Designing an antibody for a charged, helical face of FUBP1

The target is far upstream element-binding protein 1 (FUBP1), a protein known for binding single-stranded DNA. The site studied here is made mostly of helices, and it is awkward because it mixes so much: acidic and basic side chains sit close together, with a few greasy ones between them. A binder has to match each charge with its opposite, cover the greasy spots, and avoid placing like against like. Everything reported below, structures and outcomes alike, was calculated by computer and not measured in a laboratory.

The target sequence: SMNAVQEIMIPASKAGLVIGKGGETIKQLQERAGVKMVMIQDGPQNTGADKPLRITGDPYKVQQAKEMVLELIRDQG

The starting antibody, as its two variable domains, VH and VL: VH: EVQLVQSGAEVKKPGESLKISCKGSGYTFTNNWIGWVRQMPGKGLEWMGIINPYNSDTRYSPSFQGQVTISADKSISTAYLQWSSLKASDTAMYYCARDKVSILLITSDIWGQGTMVTVSS VL: DIQMTQSPSTLSASVGDRVTITCRASQSVRRYLAWYQQRPGKAPKLLIYKASNLQSGVPSRFSGSGSGTEFTLTISSLQPDDFATYYCQHGNFLTSEATFGQGTKVEIK

This is the structural model for those sequences.
Amino acid sequence: SMNAVQEIMIPASKAGLVIGKGGETIKQLQERAGVKMVMIQDGPQNTGADKPLRITGDPYKVQQAKEMVLELIRDQG
Amino acid sequence: EVQLVQSGAEVKKPGESLKISCKGSGYTFTNNWIGWVRQMPGKGLEWMGIINPYNSDTRYSPSFQGQVTISADKSISTAYLQWSSLKASDTAMYYCARDKVSILLITSDIWGQGTMVTVSS
Amino acid sequence: DIQMTQSPSTLSASVGDRVTITCRASQSVRRYLAWYQQRPGKAPKLLIYKASNLQSGVPSRFSGSGSGTEFTLTISSLQPDDFATYYCQHGNFLTSEATFGQGTKVEIK
């Protein structure tokens, strides 16, 4: 089957929200949407720069995951 | 036309086993979790649990953990709710429902027609 | 556990009336709240999700508001098809939690 890979940019201030304590939130997001998610942590930390969240999976599920993450960071602002 | 079609009404005695079904059509069944909701006669709605048909990842309400088994067979686009030993208090209408997925709120956007289960001695 | 309490339990109304139903959570559920309609003998139908978002295909006379612990479903002008029982529901996938209110029956006056 074909997998899609998409990245969305997460404000640095919201990265902890997406990852969650001990990585539990990002684990649950992966499980709910049925995708793989990796927060890219390259480069200097604590710079305030947006961080890429890489989402991999079936194209439909990747789109659903993207919507879910964007809703989460919008609502938890 | 997205549909969830449930198996027919059941009349059972206490102690008997039962497995009821919920068949999805009109969408890719493995794209969404399927939840189960109980409604006892004259009462409100109670969430029982939810399953991801793709990999059978299953989450139960604490009130129903160990009381029922939720399962799925993705090859025939069907989810199941089953009891190993029915009680009279299991008499209720049981609905399956499709979870919306694109939000963290557990939200049921498509519902089956319901399966009435009657358990009496 | 989060408890959801609706008020009133039953309300009598006439076609054309503005109807307001309230849902109170025992602790903050932020905006993680949905509203459903259940007509007699029928399965529930989703009306509102995330407190105020109207589900596709639901008439615009339905609206939702609130956040935290207090939520309202409003029907701006009651129609014959709106005589039904309405349920609020909190749910959060991260905690595997979903809880319905006890329901509000809207009856013809």

Residues are numbered sequentially along each chain. On the target, Glu31, Glu71 and Asp75 supplied negative charge, Arg32, Lys61 and Arg74 positive charge, and Leu29, Met68 and Leu72 the greasy surface. In the starting model, VH Arg59 formed a salt bridge with Glu31, VH Asp99 paired with Arg32, and VL Lys50 paired with Glu71 and Asp75. VH Leu104 covered the greasy patch. One flaw stood out: VH Asp57 sat close to Glu31, negative beside negative. Each step below was compared with the working design, meaning the best one so far.

The first step was VH Ser102Val, in CDR-H3. The predicted effect on affinity was detrimental, so the starting antibody remained the working design. Ser102 had made only light contact with the target's Gln64, Glu67, Met68 and Glu71, and Val102 made no lasting contact at all. Elsewhere, VH Leu104 stopped packing on Met68 and VL Leu94 on Thr25. Valine's nonpolar side chain probably had little to offer the polar residues here.

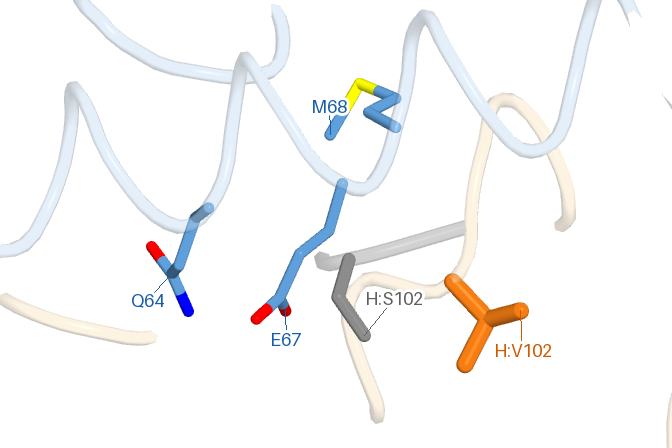
Close-up of VH Ser102Val beside target residues Gln64, Glu67 and Met68, with the old side chain in gray, the new one in orange and the target's residues in blue. In every panel, a dashed line is a polar contact in that particular model; the description keeps to bonds found in a majority of the models.

The next step combined VH Thr30Glu (CDR-H1) + VL Arg30Pro (CDR-L1) + VL Phe93Gln (CDR-L3). Modelled with the target, this variant was seemingly a much weaker binder, and it was dropped. Before the change, Thr30 lightly touched Lys61, Arg30 hydrogen-bonded to Gln76 and packed against it, and Phe93 packed on Arg32. The variant could not be placed on the target with any confidence, so its new contacts cannot be read. Proline lacks arginine's charge and glutamine lacks phenylalanine's ring, which may have mattered, but the three mutations were never separated.

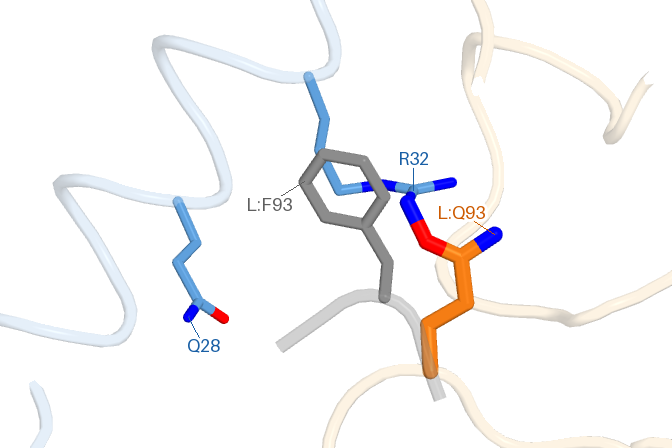
Close-up of VL Phe93Gln beside target residues Gln28 and Arg32.

Then came VH Tyr54Phe + Asn55Asp, both in CDR-H2, + Lys100Ile in CDR-H3. The predicted outcome was a large loss of affinity, and the working design stayed as it was. Tyr54 had only brushed Lys61, while Asn55 and Lys100 had no steady contact with the target. Again the model gave no trustworthy placement, so the contacts don't explain the size of the drop or say which mutation caused it.

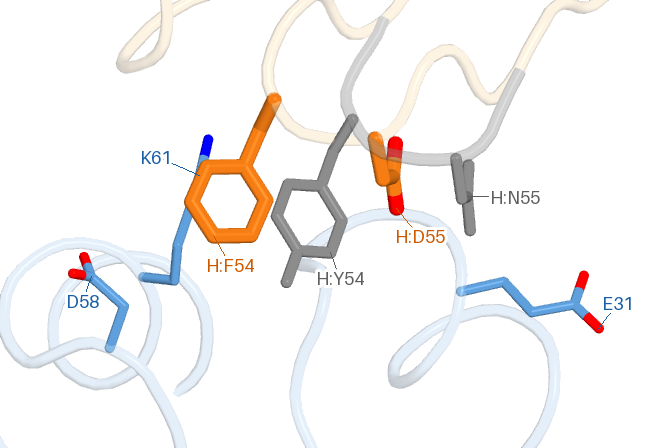
Close-up of VH Tyr54Phe + Asn55Asp beside target residues Glu31, Asp58 and Lys61.

VL Asn92Tyr, in CDR-L3, followed. The variant's grip on the target was predicted to be tighter than before, and it became the working design. Asn92 had no steady contact, whereas Tyr92 formed a hydrogen bond to Gln76. That outweighed the loss of VL Leu94's packing on Thr25. A likely reason is that tyrosine is larger than asparagine yet still polar, which suits a glutamine at the edge of the site.

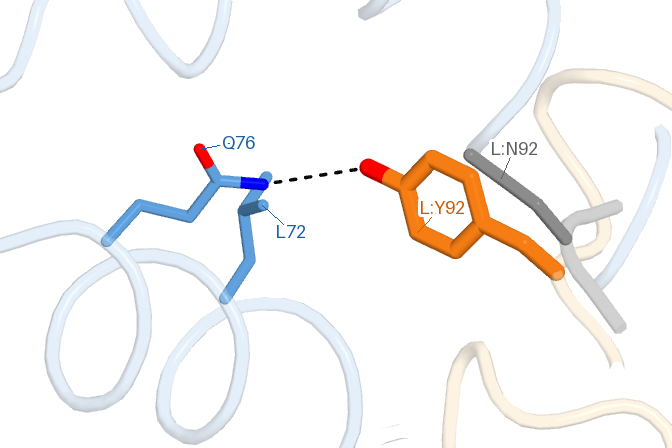
Close-up of VL Asn92Tyr beside target residues Leu72 and Gln76.

Next, VH Asp57Val (CDR-H2) + Ile103Ser + Thr107Ala (both CDR-H3) were made together. With them in place, binding was predicted to be stronger than for the working design, so all three were kept. Val57 packed on Glu31, where Asp57 had set a like charge. Ser103 kept the backbone hydrogen bond to Arg32 and exchanged isoleucine's packing on Glu71 for a hydrogen bond. Residue 107 touched nothing before or after. VH Asn31 gained a hydrogen bond to Lys61, and VH Asn52 gained hydrogen bonds to the backbones of Glu31 and Arg32, while VH Val101 and Ser102 lost some contacts. Removing the negative charge beside Glu31 plausibly helped, but this step could not divide the credit.

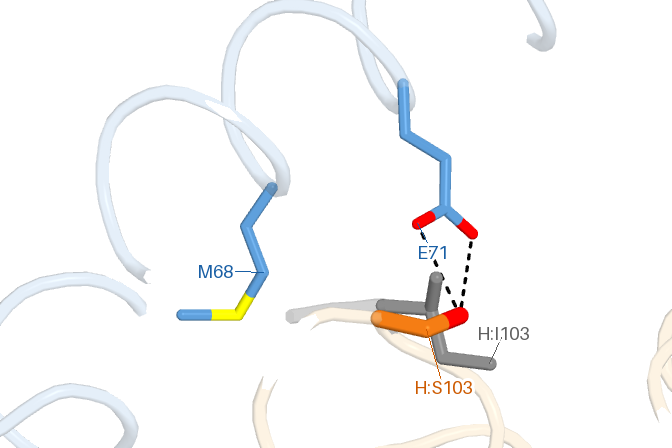
Close-up of VH Ile103Ser beside target residues Met68 and Glu71.

VH Ser102Lys returned to CDR-H3. The expected effect on affinity was none to speak of, and the mutation was not carried forward. Ser102 now made a backbone hydrogen bond to Gln64, which gave way to light touches by Lys102 on Gln64 and Glu67. VL Arg30 gained a hydrogen bond to the backbone of Asp75, but VH Asn52 and Lys100 each lost one to Arg32, and VL Tyr92 lost its bond to Gln76. Lysine's positive charge near Glu67 may have offset part of those losses.

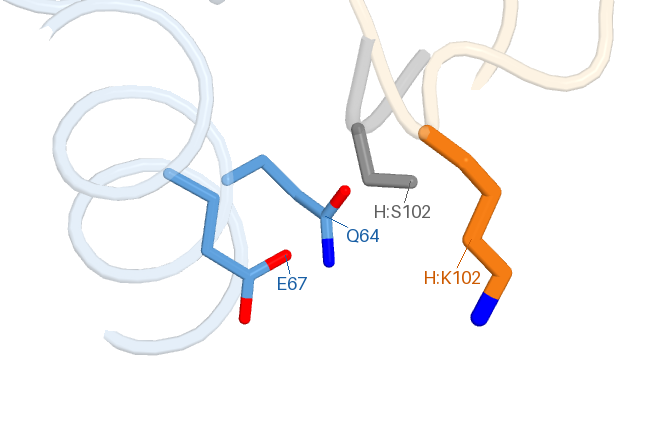
Close-up of VH Ser102Lys beside target residues Gln64 and Glu67.

VH Ser103Asp was tried next. In complex with the target, the modelled variant was seemingly a weaker binder, and Ser103 stayed. Asp103 kept the backbone hydrogen bond to Arg32 but replaced serine's hydrogen bond to Glu71 with a close approach of two negative charges. Hydrogen bonds from VH Asn31, Lys100 and Leu104 also disappeared, although VL Arg30 gained a salt bridge with Asp75. Repulsion from Glu71 is the likeliest reason.

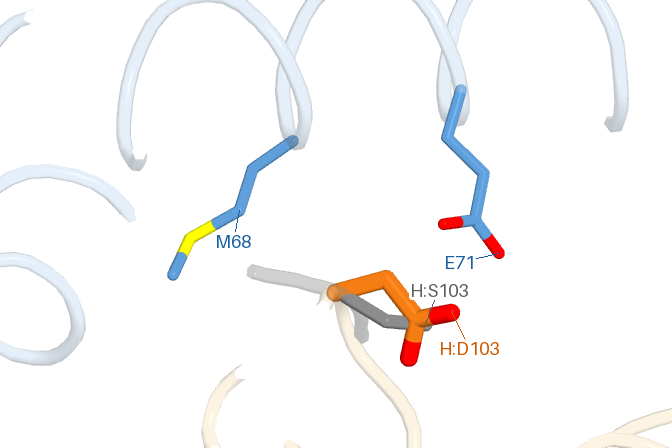
Close-up of VH Ser103Asp beside target residues Met68 and Glu71.

At the neighboring CDR-H3 position 101, the mutation was VH Val101Tyr. The predicted outcome was no real change in affinity, so valine remained. Val101 had lightly touched Arg32, Gln64 and Met68, while Tyr101 packed on Arg32, Ala33 and Gln64. The backbone hydrogen bond from VH Lys100 to Arg32 was lost, which may have cancelled what the larger aromatic side chain added.

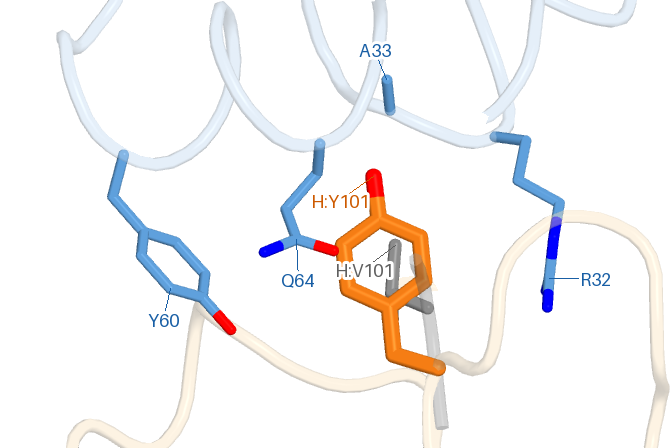
Close-up of VH Val101Tyr beside target residues Arg32, Ala33, Tyr60 and Gln64.

VH Val57Arg put a positive charge near Glu31. The variant's grip on the target was predicted to be looser than before, and it was set aside. Arg57 packed on Glu31 as valine had, but no salt bridge appeared. VH Tyr54 lost its packing on Gly34 and Lys61, and VH Asn52 its hydrogen bond to the backbone of Arg32. The much larger side chain may have disturbed these neighbors.

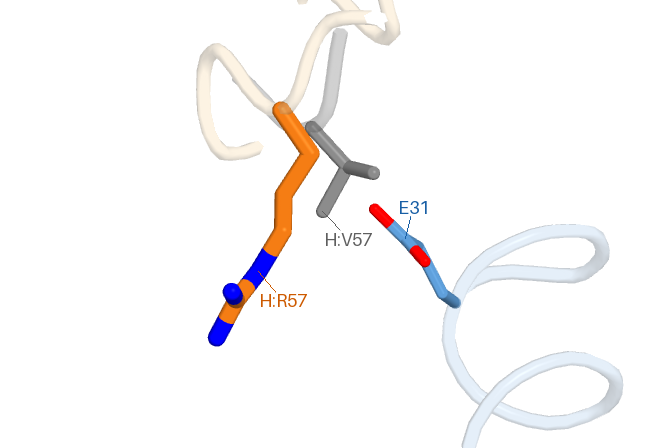
Close-up of VH Val57Arg beside target residue Glu31.

VH Val57Thr tested a side chain close to valine in size. With it in place, binding was predicted to be weaker than for the working design, and valine stayed. Thr57 packed on Glu31 just as Val57 had, and no other contact changed, so the contacts don't account for the loss. Threonine is more polar, which hints that this spot favored a purely nonpolar side chain.

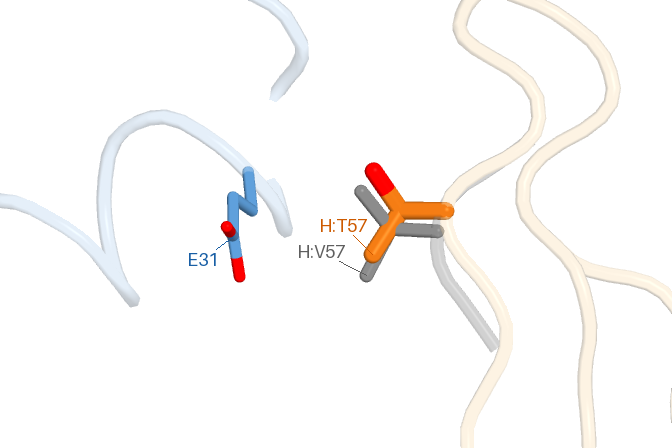
Close-up of VH Val57Thr beside target residue Glu31.

VH Val101Ser came back to position 101. The predicted effect on affinity was beneficial, and serine joined the working design. The contacts offer no explanation: Ser101 touched Arg32, Gln64 and Met68 as lightly as valine had, and hydrogen bonds from VH Asn31, Asn52 and Lys100 were lost. Perhaps a small polar side chain was simply more at ease beside Arg32 and Gln64.

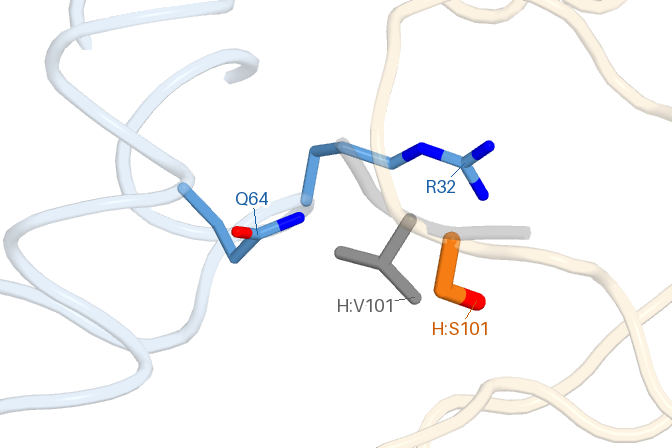
Close-up of VH Val101Ser beside target residues Arg32 and Gln64.

VL Arg30Lys, in CDR-L1, was a conservative swap. The modelled variant was seemingly no different as a binder, and arginine was retained. Arg30 only grazed Asp75 and Gln76, whereas Lys30 hydrogen-bonded to the backbone of Asp75 and to Gln76. Both side chains carry a positive charge, which may be why the exchange mattered so little.

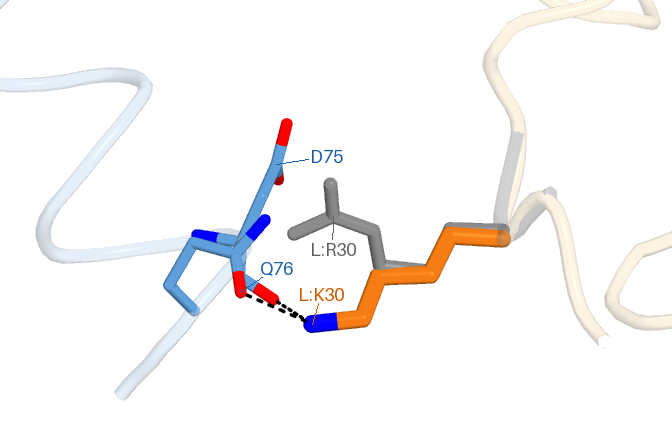
Close-up of VL Arg30Lys beside target residues Asp75 and Gln76.

VH Asn31Ile changed CDR-H1. The predicted outcome was a loss of affinity, and asparagine stayed. Both residues packed on Tyr60, and Ile31 even added a backbone hydrogen bond to Lys61. Isoleucine gives up asparagine's polar group, a plausible cost beside a tyrosine and a lysine.

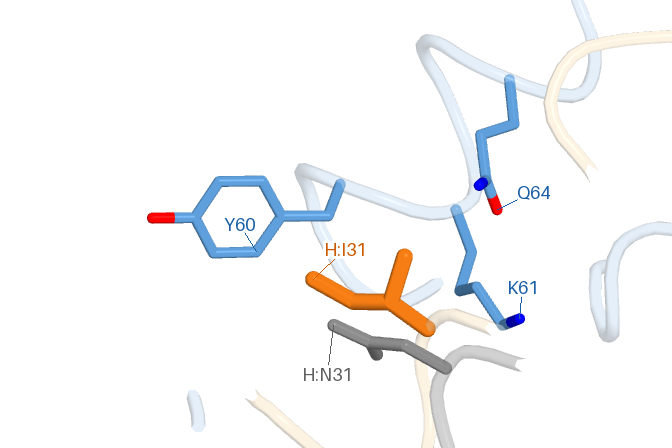
Close-up of VH Asn31Ile beside target residues Tyr60, Lys61 and Gln64.

In CDR-H2, VH Tyr54Leu was next. The variant's hold on the target was predicted to be looser than before, so tyrosine was kept. Tyr54 packed on both Gly34 and Lys61, but Leu54 reached only Gly34. A new backbone hydrogen bond from VH Asn31 to Lys61 did not make up for it. Leucine has no aromatic ring to set against lysine's positive charge.

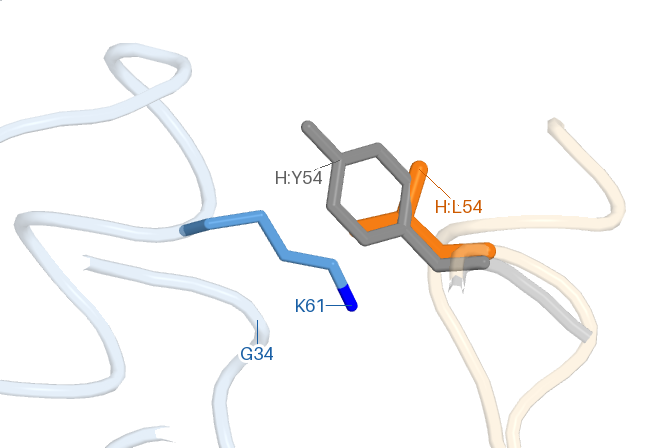
Close-up of VH Tyr54Leu beside target residues Gly34 and Lys61.

VH Arg59His, also in CDR-H2, altered a charged pair. With it in place, binding was predicted to be weaker than for the working design, and arginine stayed. Arg59 held a salt bridge with Glu31, and His59 managed only a light touch. Histidine is shorter and mostly uncharged at neutral pH, so it makes a poor replacement.

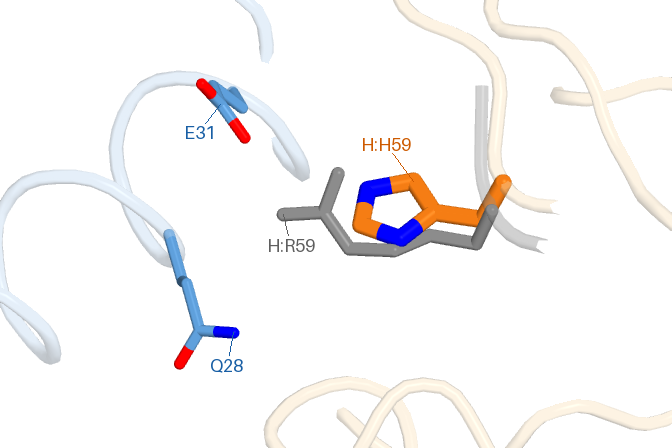
Close-up of VH Arg59His beside target residues Gln28 and Glu31.

VH Tyr54Asp + Ser101Val + Ser103Thr were then made together. Their predicted effect on affinity was detrimental, and none was kept. Asp54 formed a salt bridge with Lys61 in place of tyrosine's packing, Val101 packed on Gln64, and Thr103 kept the backbone hydrogen bond to Arg32 and added one to Glu71. However, VH Asn55 lost its hydrogen bond to the backbone of Glu31, and VH Val57 its packing there. Those losses may have outweighed the gains, but the blame cannot be assigned to any one mutation.

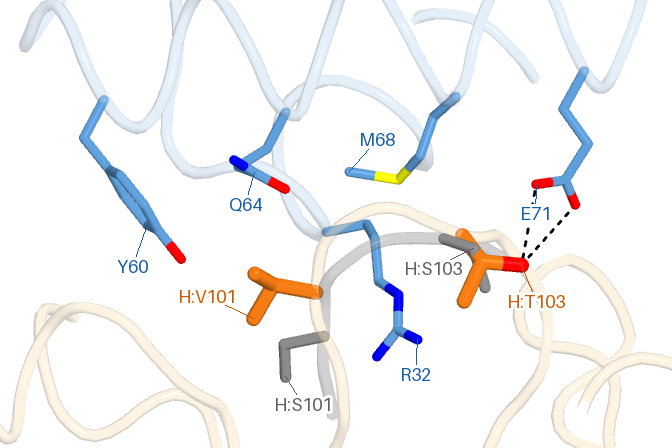
Close-up of VH Ser103Thr + Ser101Val beside target residues Arg32, Tyr60, Gln64, Met68 and Glu71.

VH Asn31Trp put a large aromatic residue in CDR-H1. Modelled on the target, the variant was seemingly a weaker binder, and Asn31 remained. Trp31 packed on Tyr60 as asparagine had, while VH Asn52 and Ser101 gained hydrogen bonds to Arg32 and Gln64. The contacts therefore don't explain the loss, though tryptophan's bulk may have carried a cost.

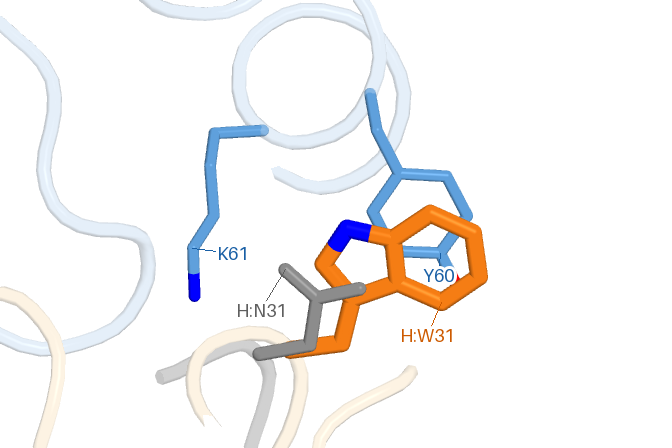
Close-up of VH Asn31Trp beside target residues Tyr60 and Lys61.

The best design overall was thus the one reached with VH Val101Ser. It combined VL Asn92Tyr with VH Asp57Val, Val101Ser, Ile103Ser and Thr107Ala, and was predicted to bind far better than the starting antibody.

The final design: VH: EVQLVQSGAEVKKPGESLKISCKGSGYTFTNNWIGWVRQMPGKGLEWMGIINPYNSVTRYSPSFQGQVTISADKSISTAYLQWSSLKASDTAMYYCARDKSSSLLIASDIWGQGTMVTVSS VL: DIQMTQSPSTLSASVGDRVTITCRASQSVRRYLAWYQQRPGKAPKLLIYKASNLQSGVPSRFSGSGSGTEFTLTISSLQPDDFATYYCQHGYFLTSEATFGQGTKVEIK

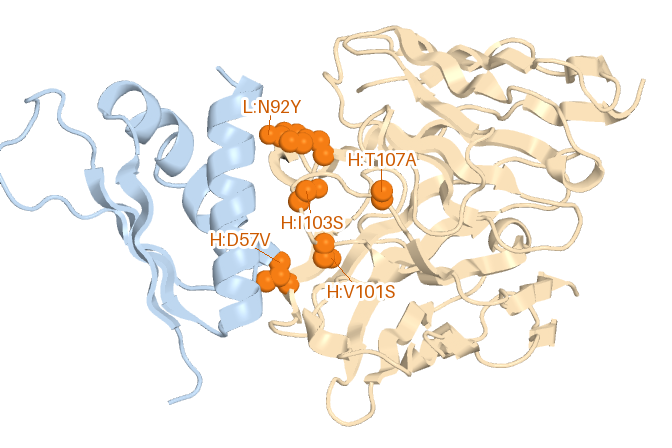
The whole final complex, with the target in pale blue, the binder in pale orange, and the side chains that differ from the start shown as orange spheres.

What did this target want from a binder? The predictions favored opposite charges at a few anchor points: VH Arg59 on Glu31, VH Asp99 on Arg32, and VL Lys50 on Glu71 and Asp75. Of these only Arg59 was tested, and histidine fell short there. At VH 57, beside Glu31, nonpolar valine was favored over both arginine and threonine, so an opposite charge was no guaranteed gain. At VH 54, an aromatic tyrosine over Gly34 and Lys61 was favored over leucine. At VH 31, beside Tyr60, modest, polar asparagine was favored over isoleucine and tryptophan.

In CDR-H3, small polar residues did well: serine at 101 was favored over valine, and serine at 103 over aspartate, while threonine at 103 was tried only in company. VH Leu104 covered Met68 in the final model and was never varied. On the light chain, Tyr92 was favored over asparagine, although its bond to Gln76 was not among the final model's main contacts, and position 30 accepted either arginine or lysine. The clearest thing to avoid was negative charge facing Glu71, with the same caution plausible near Glu31. Beyond that, the predictions advise against trading away the Arg59 salt bridge, or assuming that a bigger side chain or an extra contact will mean tighter binding.